Substitutions in an antibody Fv against a Roadblock/LC7 domain protein

The target, a Roadblock/LC7 domain-containing protein from a Nitrosopumilaceae archaeon: MLSLLPAQITETLDKECAKWLKRSNVIFIRVLNPLGRPVSGGFKDKAPKMSKEREKTLFSQLRLDSTMRKEFNEYLGELDYTIAKRKKMTVISVPITDYLVVVAVKNEENAKKLAEKLIIKFGKIFA

The starting Fv: VH: QVQLVESGGGVVQPGRSLRLSCAASGFTLSNYNMHWVRQAPGKGLEWVAVMFRKGHQIDYVDSVKGRFTISRDNSKNTLYLQMNRLRAEDTAVYYCARSYFYVRRSSGPFLFYGMDVWGQGTTVTVSS VL: DIQMTQSPSSLSASVGDRVTITCRASQGIRKLLGWYQQKPGKAPKRLIYAASRLDSGVPSRFSGSGSGTEFTLTISSVQPEDFVTYYCLQEFDTPYTFGGGTKVEIK

The site centers on the target's C-terminal helix, where Ile119 and Ile120 lie among several lysines. It extends to the N-terminal helix around Ile9 and Thr12, and to acidic loops bearing Glu78, Asp80 and Asp98. Antibody residues are marked HC (heavy chain) or LC (light chain) and numbered sequentially along each chain; unmarked residues are the target's.

All structures and binding changes here come from computer prediction, with no laboratory measurement. Each mutant is built from and compared with the incumbent, the best design so far.

1. What do HC S106K and LC R30I do? HC Ser106 grazes Asn73, Glu78 and Thr97, while LC Arg30 packs against Ile9 and hydrogen-bonds to the backbone of Ile125 and Ala127. Predicted affinity decreases, and no reliable pose emerges. The long lysine or the β-branched isoleucine may fit poorly.

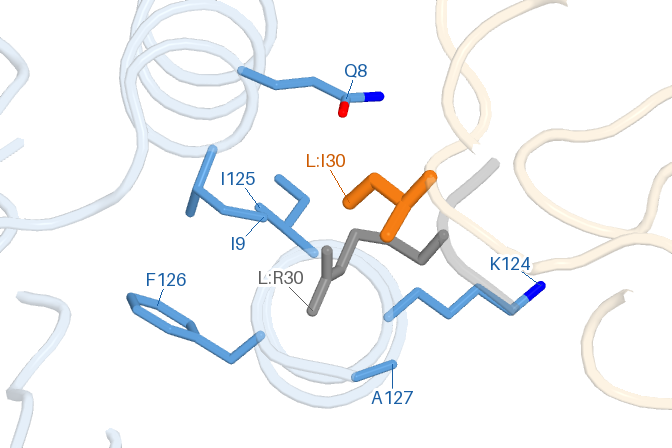
LC R30I near Ile9, Ile125 and Ala127, with the old side chain gray, the new one orange and target residues blue. Here and below, any dashes link polar atoms that lie close in one sampled model; the text counts only contacts that most of the models share.

2. How does a mutant with HC F52Y, HC R104K, LC R30L and LC F92L fare? HC Phe52 rests on Ile120, HC Arg104 bonds backbone to backbone with Thr97, LC Arg30 holds the helix end, and LC Phe92 contacts Thr12, Lys124 and Ile125. It is a better predicted binder and becomes the incumbent. HC Tyr52 keeps Ile120, HC Lys104 only brushes Glu78 and Thr97, and LC Leu92 retains just Thr12. LC Leu30 covers Gln8, Ile9, Thr12 and Ile125, a largely nonpolar patch that plausibly suits it, though the credit cannot be divided.

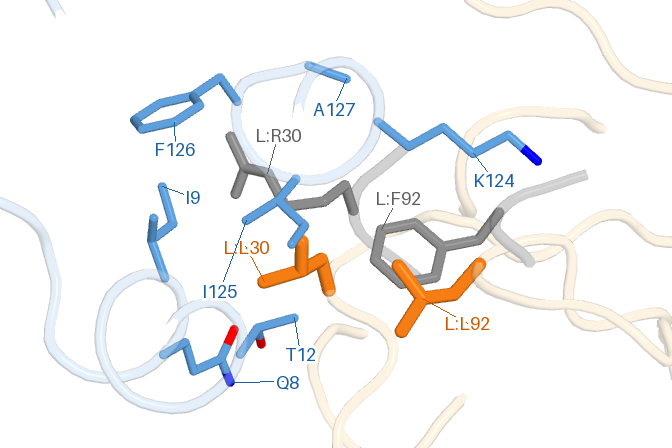
LC R30L and F92L beside Gln8, Ile9, Thr12 and Ile125.

3. What follows from HC Y52F with LC L92Y? HC Tyr52 lies against Ile120 and LC Leu92 against Thr12. The pair is predicted to be severely damaging, leaving no dependable pose. The starting design has phenylalanine at both positions, so the size of the drop is hard to explain.

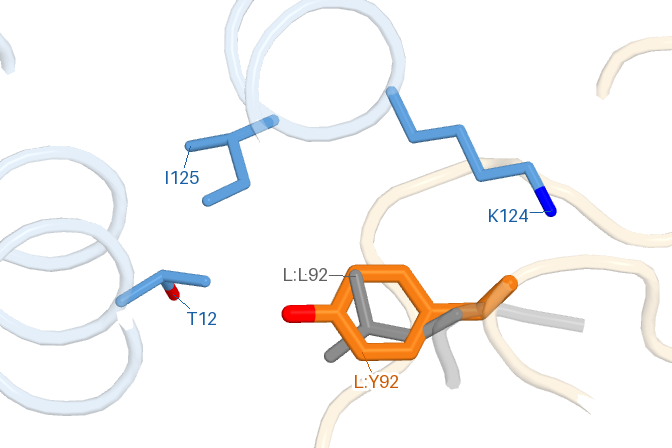
LC L92Y near Thr12, Lys124 and Ile125.

4. What about LC Q27L, E91R, L92R and T94I together? LC Gln27 and LC Thr94 skim Lys15 and Lys121, the LC Glu91 backbone bonds to Lys124, and LC Leu92 touches Thr12. Predicted affinity decreases sharply, and the binding mode becomes uncertain. Two new arginines facing a lysine-rich surface probably repel it.

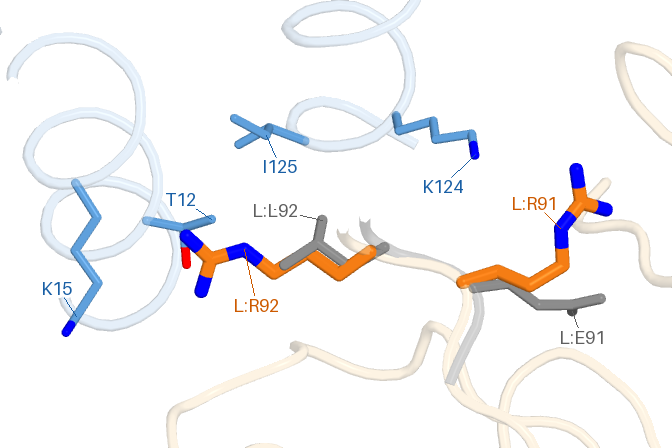
LC L92R and E91R, overlaid on the parent pose, near Thr12, Lys15 and Lys124.

5. How does the complex respond to LC G28S and L32G? LC Gly28 is in slight contact with Thr12, and LC Leu32 packs against Lys124. This mutant is a far poorer predicted binder, with no trustworthy placement. Glycine would remove the support for Lys124's hydrocarbon stem, although the serine may also contribute.

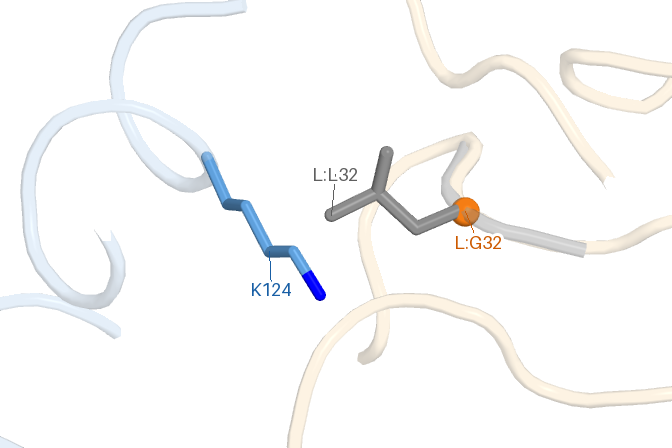
LC L32G, overlaid on the parent pose, beside Lys124.

6. What comes of HC Y52H, HC F110E, LC L32I and LC L92R? HC Tyr52 contacts Ile120, HC Phe110 spans Gly123, Lys124 and Ala127, LC Leu32 meets Lys124, and LC Leu92 meets Thr12. The set is predicted to destabilize the complex greatly, and no pose is convincing. Putting polar or charged groups at three packing positions is a likely cause.

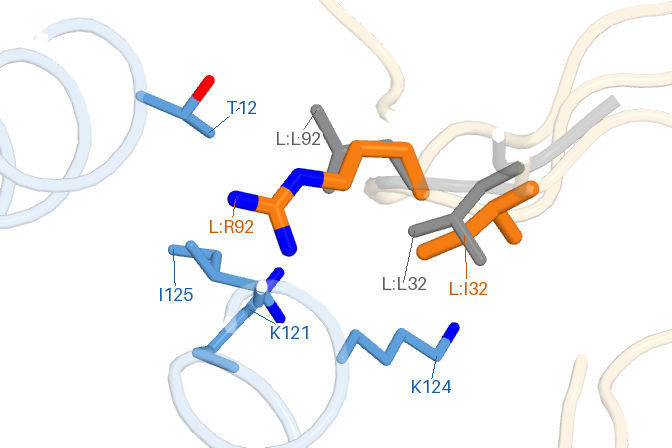
LC L92R and L32I, overlaid on the parent pose, near Thr12, Lys121 and Lys124.

7. What happens with HC R105I and S106V? HC Arg105 forms a salt bridge with Asp80, packs against Ile119 and makes backbone bonds to Glu78 and Thr97; HC Ser106 hydrogen-bonds to Glu78. Predicted affinity decreases steeply, and the Fv finds no clear position. Neither hydrophobic side chain can pair with a carboxylate, which probably matters on this acidic loop.

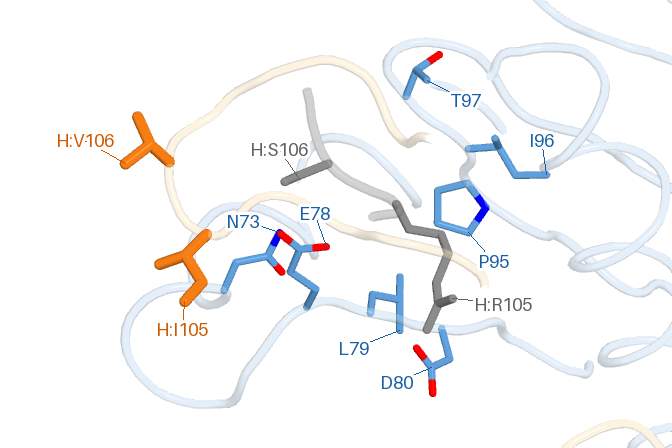
HC R105I and S106V, overlaid on the parent pose, near Glu78, Asp80 and Thr97.

8. What is the effect of HC K54I and F110A? HC Lys54 now only grazes Glu116, while HC Phe110 lies across Gly123, Lys124 and Ala127. The substitutions are predicted to be advantageous and are carried forward. HC Ile54 packs against Glu116 and Ile120, and HC Ala110 keeps only Ala127. HC Lys104 gains a backbone bond to Thr97, and HC Arg105 reaches Leu79. Extra nonpolar cover on Ile120 may help, as may room for CDR-H3 to settle.

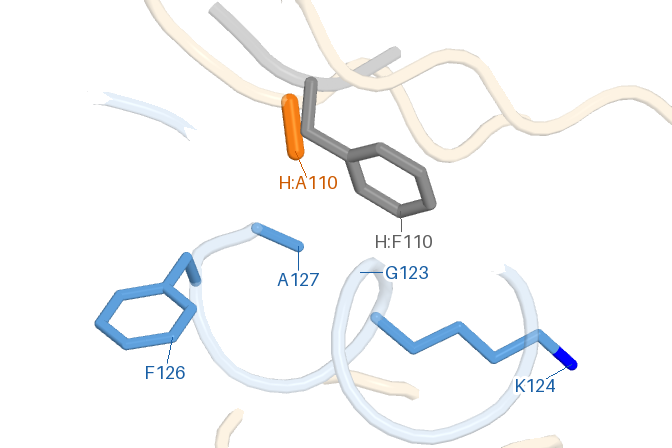
HC F110A beside Gly123, Lys124 and Ala127.

9. Where do HC F101W, HC V103I, HC S107K and LC E91G lead? HC Phe101 packs against Lys124 and HC Val103 against Ile96 and Gly123. HC Ser107 brushes Thr97 and Asp98, and the LC Glu91 backbone bonds to Lys124. The result is a much poorer predicted binder. The pose shifts: HC Trp101 and HC Lys107 make no consistent contact, HC Ile103 only skims Ile119, and LC Gly91 only skims Lys124. The larger side chains may keep CDR-H3 from seating.

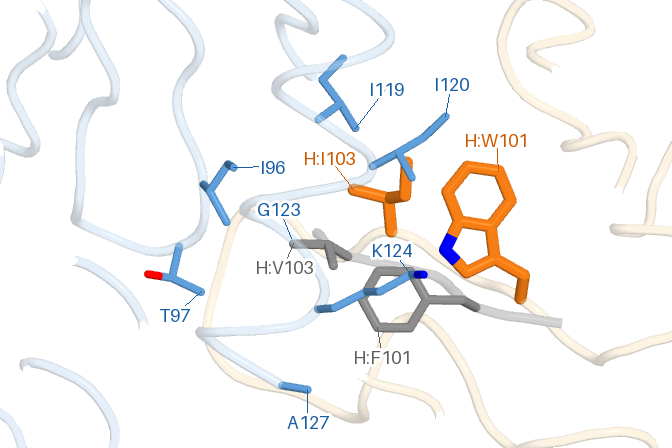
HC F101W and V103I near Ile96, Ile120, Gly123 and Lys124.

10. How do HC K104D and Y113I perform? HC Lys104 lies against Glu78 and bonds to the Thr97 backbone; HC Tyr113 has no lasting target contact. They are predicted to be highly damaging. HC Ile113 also stays clear, but HC Asp104 sits near Glu78, and the backbone bonds from HC Arg105 and HC Ser106 to that glutamate disappear. Repulsion between the acids is the likely reason.

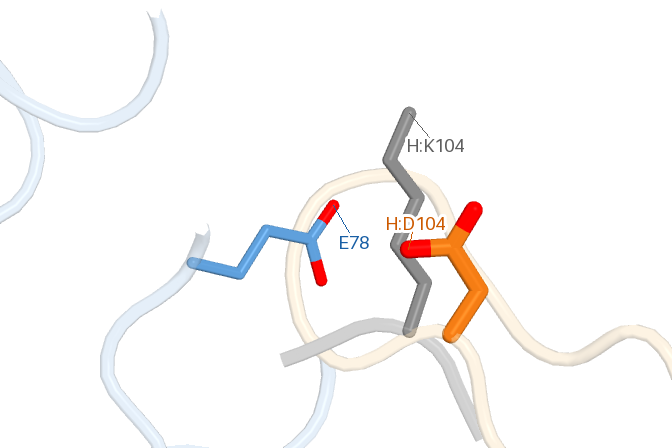
HC K104D beside Glu78.

11. What results from HC G55D, HC K104R, LC E91A and LC D93G? HC Gly55 grazes Glu116, HC Lys104 engages Glu78 and Thr97, and the LC Glu91 backbone holds Lys124. LC Asp93, though close to Glu16, forms salt bridges with Lys19 and Lys121. Predicted affinity decreases greatly, with no credible pose. Removing two acids near the lysines and adding one beside Glu116 probably spoils the charge match.

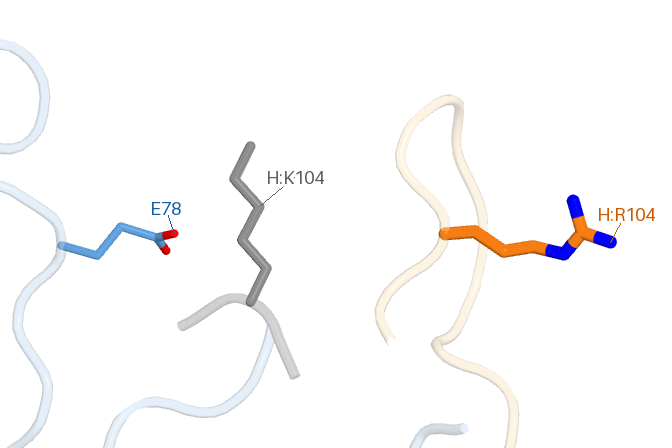
HC K104R, overlaid on the parent pose, beside Glu78.

12. What do HC S107L and LC L92Y bring? HC Ser107 lightly touches Thr97 and Asp98, and LC Leu92 contacts Thr12. The pair is predicted to destabilize the complex. HC Leu107 packs against Asp98 and LC Tyr92 keeps Thr12, but HC Ser106 loses its backbone bond to Glu78. Leucine may be a poor partner for a carboxylate, though this tyrosine also features in mutant 3.

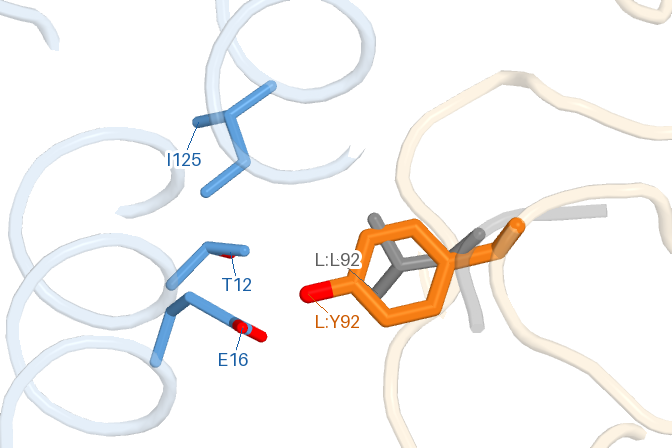
LC L92Y near Thr12, Glu16 and Ile125.

13. How about HC Y52F, I54T, R105H and G108N? HC Tyr52 and HC Ile54 share Ile120, the latter also touching Glu116. HC Arg105 pairs with Asp80 amid Glu78, Leu79, Pro95 and Ile119, and HC Gly108 skims Thr97. The combination is predicted to be very damaging. HC Phe52 and HC Asn108 keep the old contacts, while HC Thr54 hydrogen-bonds to Glu116 but leaves Ile120. HC His105 preserves most packing, yet only hydrogen-bonds to Asp80. These polar contacts apparently cannot replace the salt bridge and nonpolar cover.

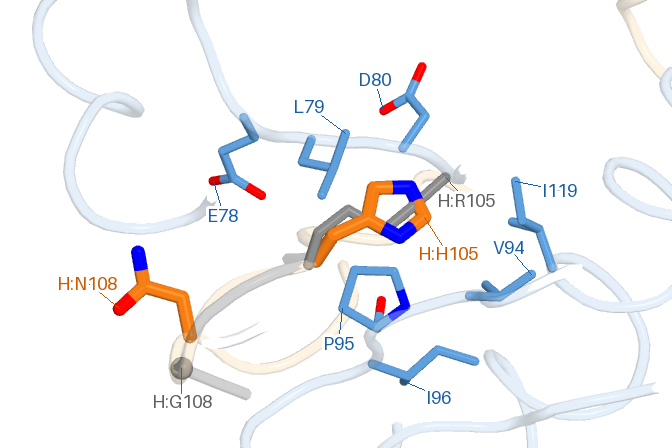
HC R105H and G108N near Glu78, Asp80, Pro95 and Ile119.

14. What changes with HC K104R, HC S107K, HC A110F and LC L30V? HC Lys104 holds Glu78 and Thr97, HC Ser107 brushes Thr97 and Asp98, and HC Ala110 touches Ala127. LC Leu30 covers Gln8, Ile9, Thr12 and Ile125. This is a poorer predicted binder. HC Phe110 adds Gly123, but HC Arg104 makes only glancing contact and HC Lys107 none that persists. LC Val30 retains just Thr12, suggesting it is too short for the patch.

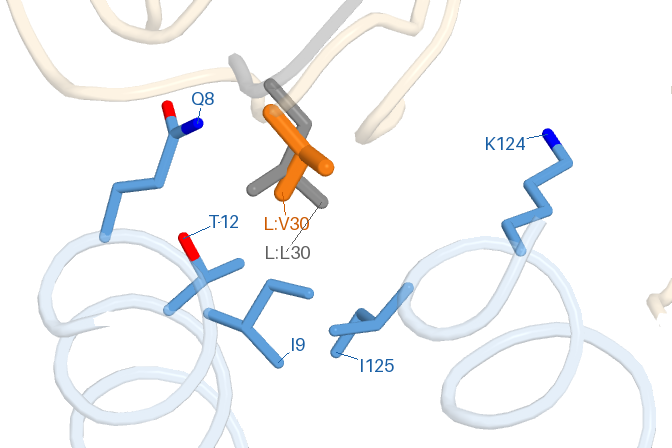
LC L30V beside Gln8, Ile9, Thr12 and Ile125.

15. What is the outcome of HC Q57I, HC S106G, LC I29V and LC Y96E? HC Gln57 touches Ile120 and hydrogen-bonds to Glu116 and the Lys113 backbone. HC Ser106 bonds to Glu78 and Asp98, LC Tyr96 bonds to Lys124, and LC Ile29 makes no regular contact. Predicted affinity increases, making this the incumbent. HC Ile57 packs along Lys113, Glu116, Lys117 and Ile120, HC Gly106 bonds to the Thr97 backbone, and LC Glu96 forms a salt bridge with Lys124. LC Val29 remains out of contact. Broader packing and the new charge pair could both contribute.

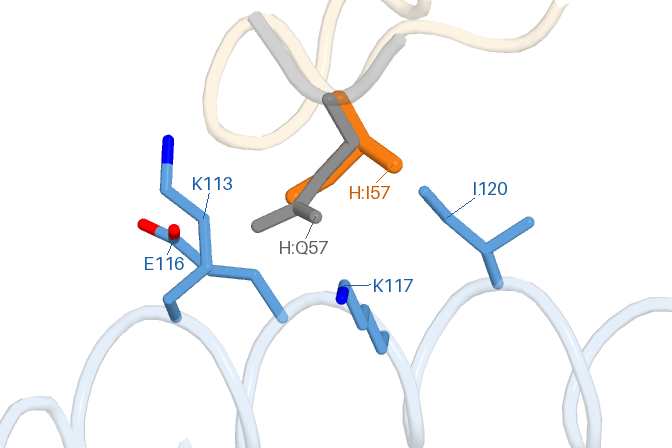
HC Q57I beside Lys113, Glu116, Lys117 and Ile120.

16. What do HC N33D and H56G amount to? Neither HC Asn33 nor HC His56 consistently touches the target in the incumbent. The pair is predicted to stabilize the complex and is kept. The new residues make no steady contact either. Elsewhere, HC Val103 gains Phe126 and Ala127 and LC Thr94 bonds to Lys121, while HC Tyr52 and HC Arg105 each lose a hydrogen bond. Direct contacts do not explain the gain; loop shape or overall charge might.

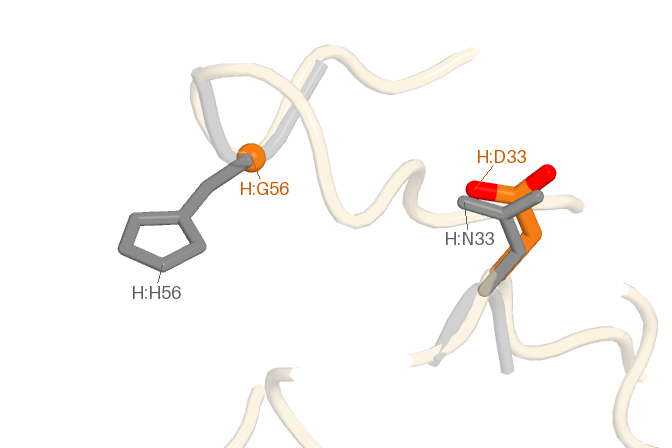
Close-up of HC N33D and H56G, with no target residue near enough to be drawn.

17. What happens with HC G55R, HC F101Y, LC L32I and LC D93N? The HC Gly55 backbone bonds to Lys113, and HC Phe101 covers Ile120, Gly123 and Lys124. LC Leu32 supports Lys124, and LC Asp93 pairs with Lys19 and Lys121. Predicted affinity decreases markedly. HC Tyr101 keeps only Lys124, while HC Arg55 merely grazes Glu116, LC Ile32 grazes Lys124 and Ala127, and LC Asn93 grazes Glu16 and Lys19. Lost salt bridges and thinner packing probably add up.

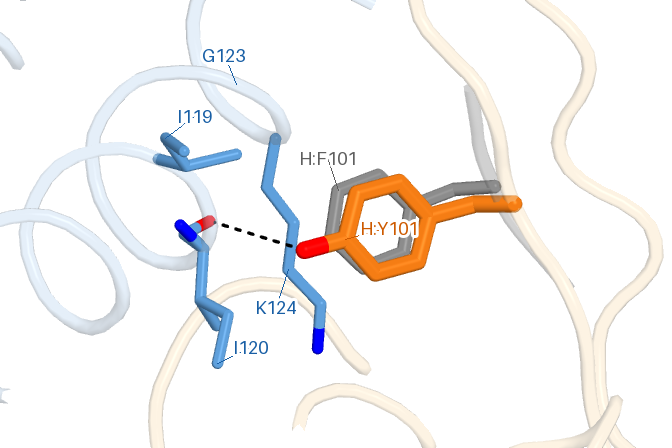
HC F101Y near Ile119, Ile120, Gly123 and Lys124.

The best design is mutant 16, a far better predicted binder than the start, with a confidently modelled interface. It carries HC N33D, F52Y, K54I, H56G, Q57I, R104K, S106G and F110A, plus LC I29V, R30L, F92L and Y96E.

Its sequence: VH: QVQLVESGGGVVQPGRSLRLSCAASGFTLSNYDMHWVRQAPGKGLEWVAVMYRIGGIIDYVDSVKGRFTISRDNSKNTLYLQMNRLRAEDTAVYYCARSYFYVKRGSGPALFYGMDVWGQGTTVTVSS VL: DIQMTQSPSSLSASVGDRVTITCRASQGVLKLLGWYQQKPGKAPKRLIYAASRLDSGVPSRFSGSGSGTEFTLTISSVQPEDFVTYYCLQELDTPETFGGGTKVEIK

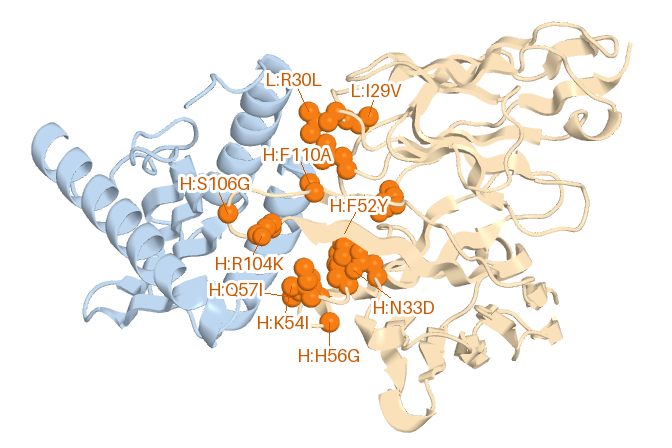
The final complex, with the target pale blue, the binder pale orange and side chains that differ from the start as orange spheres.

What does this target want from a binder? Every mutant combines substitutions, so each preference is an inference. The predictions favor nonpolar cover around Ile120 from HC Tyr52, HC Ile54, HC Ile57 and HC Phe101. They also favor HC Val103 against Ile96 and the helix end, LC Leu30 across Ile9 and Ile125, and LC Leu32 and LC Leu92 against Lys124.

Around that core they favor opposite charges: LC Asp93 for Lys19 and Lys121, LC Glu96 for Lys124, and HC Arg105 for Asp80. LC Glu91 and HC Lys104 supply backbone bonds to Lys124 and Thr97, and small residues suit HC 55, 106, 107 and 110. The predictions disfavor arginines at LC 91 and 92, an acid facing Glu78, β-branched replacements for LC Leu30 and LC Leu32, and added bulk at HC 101, 103, 106 and 107.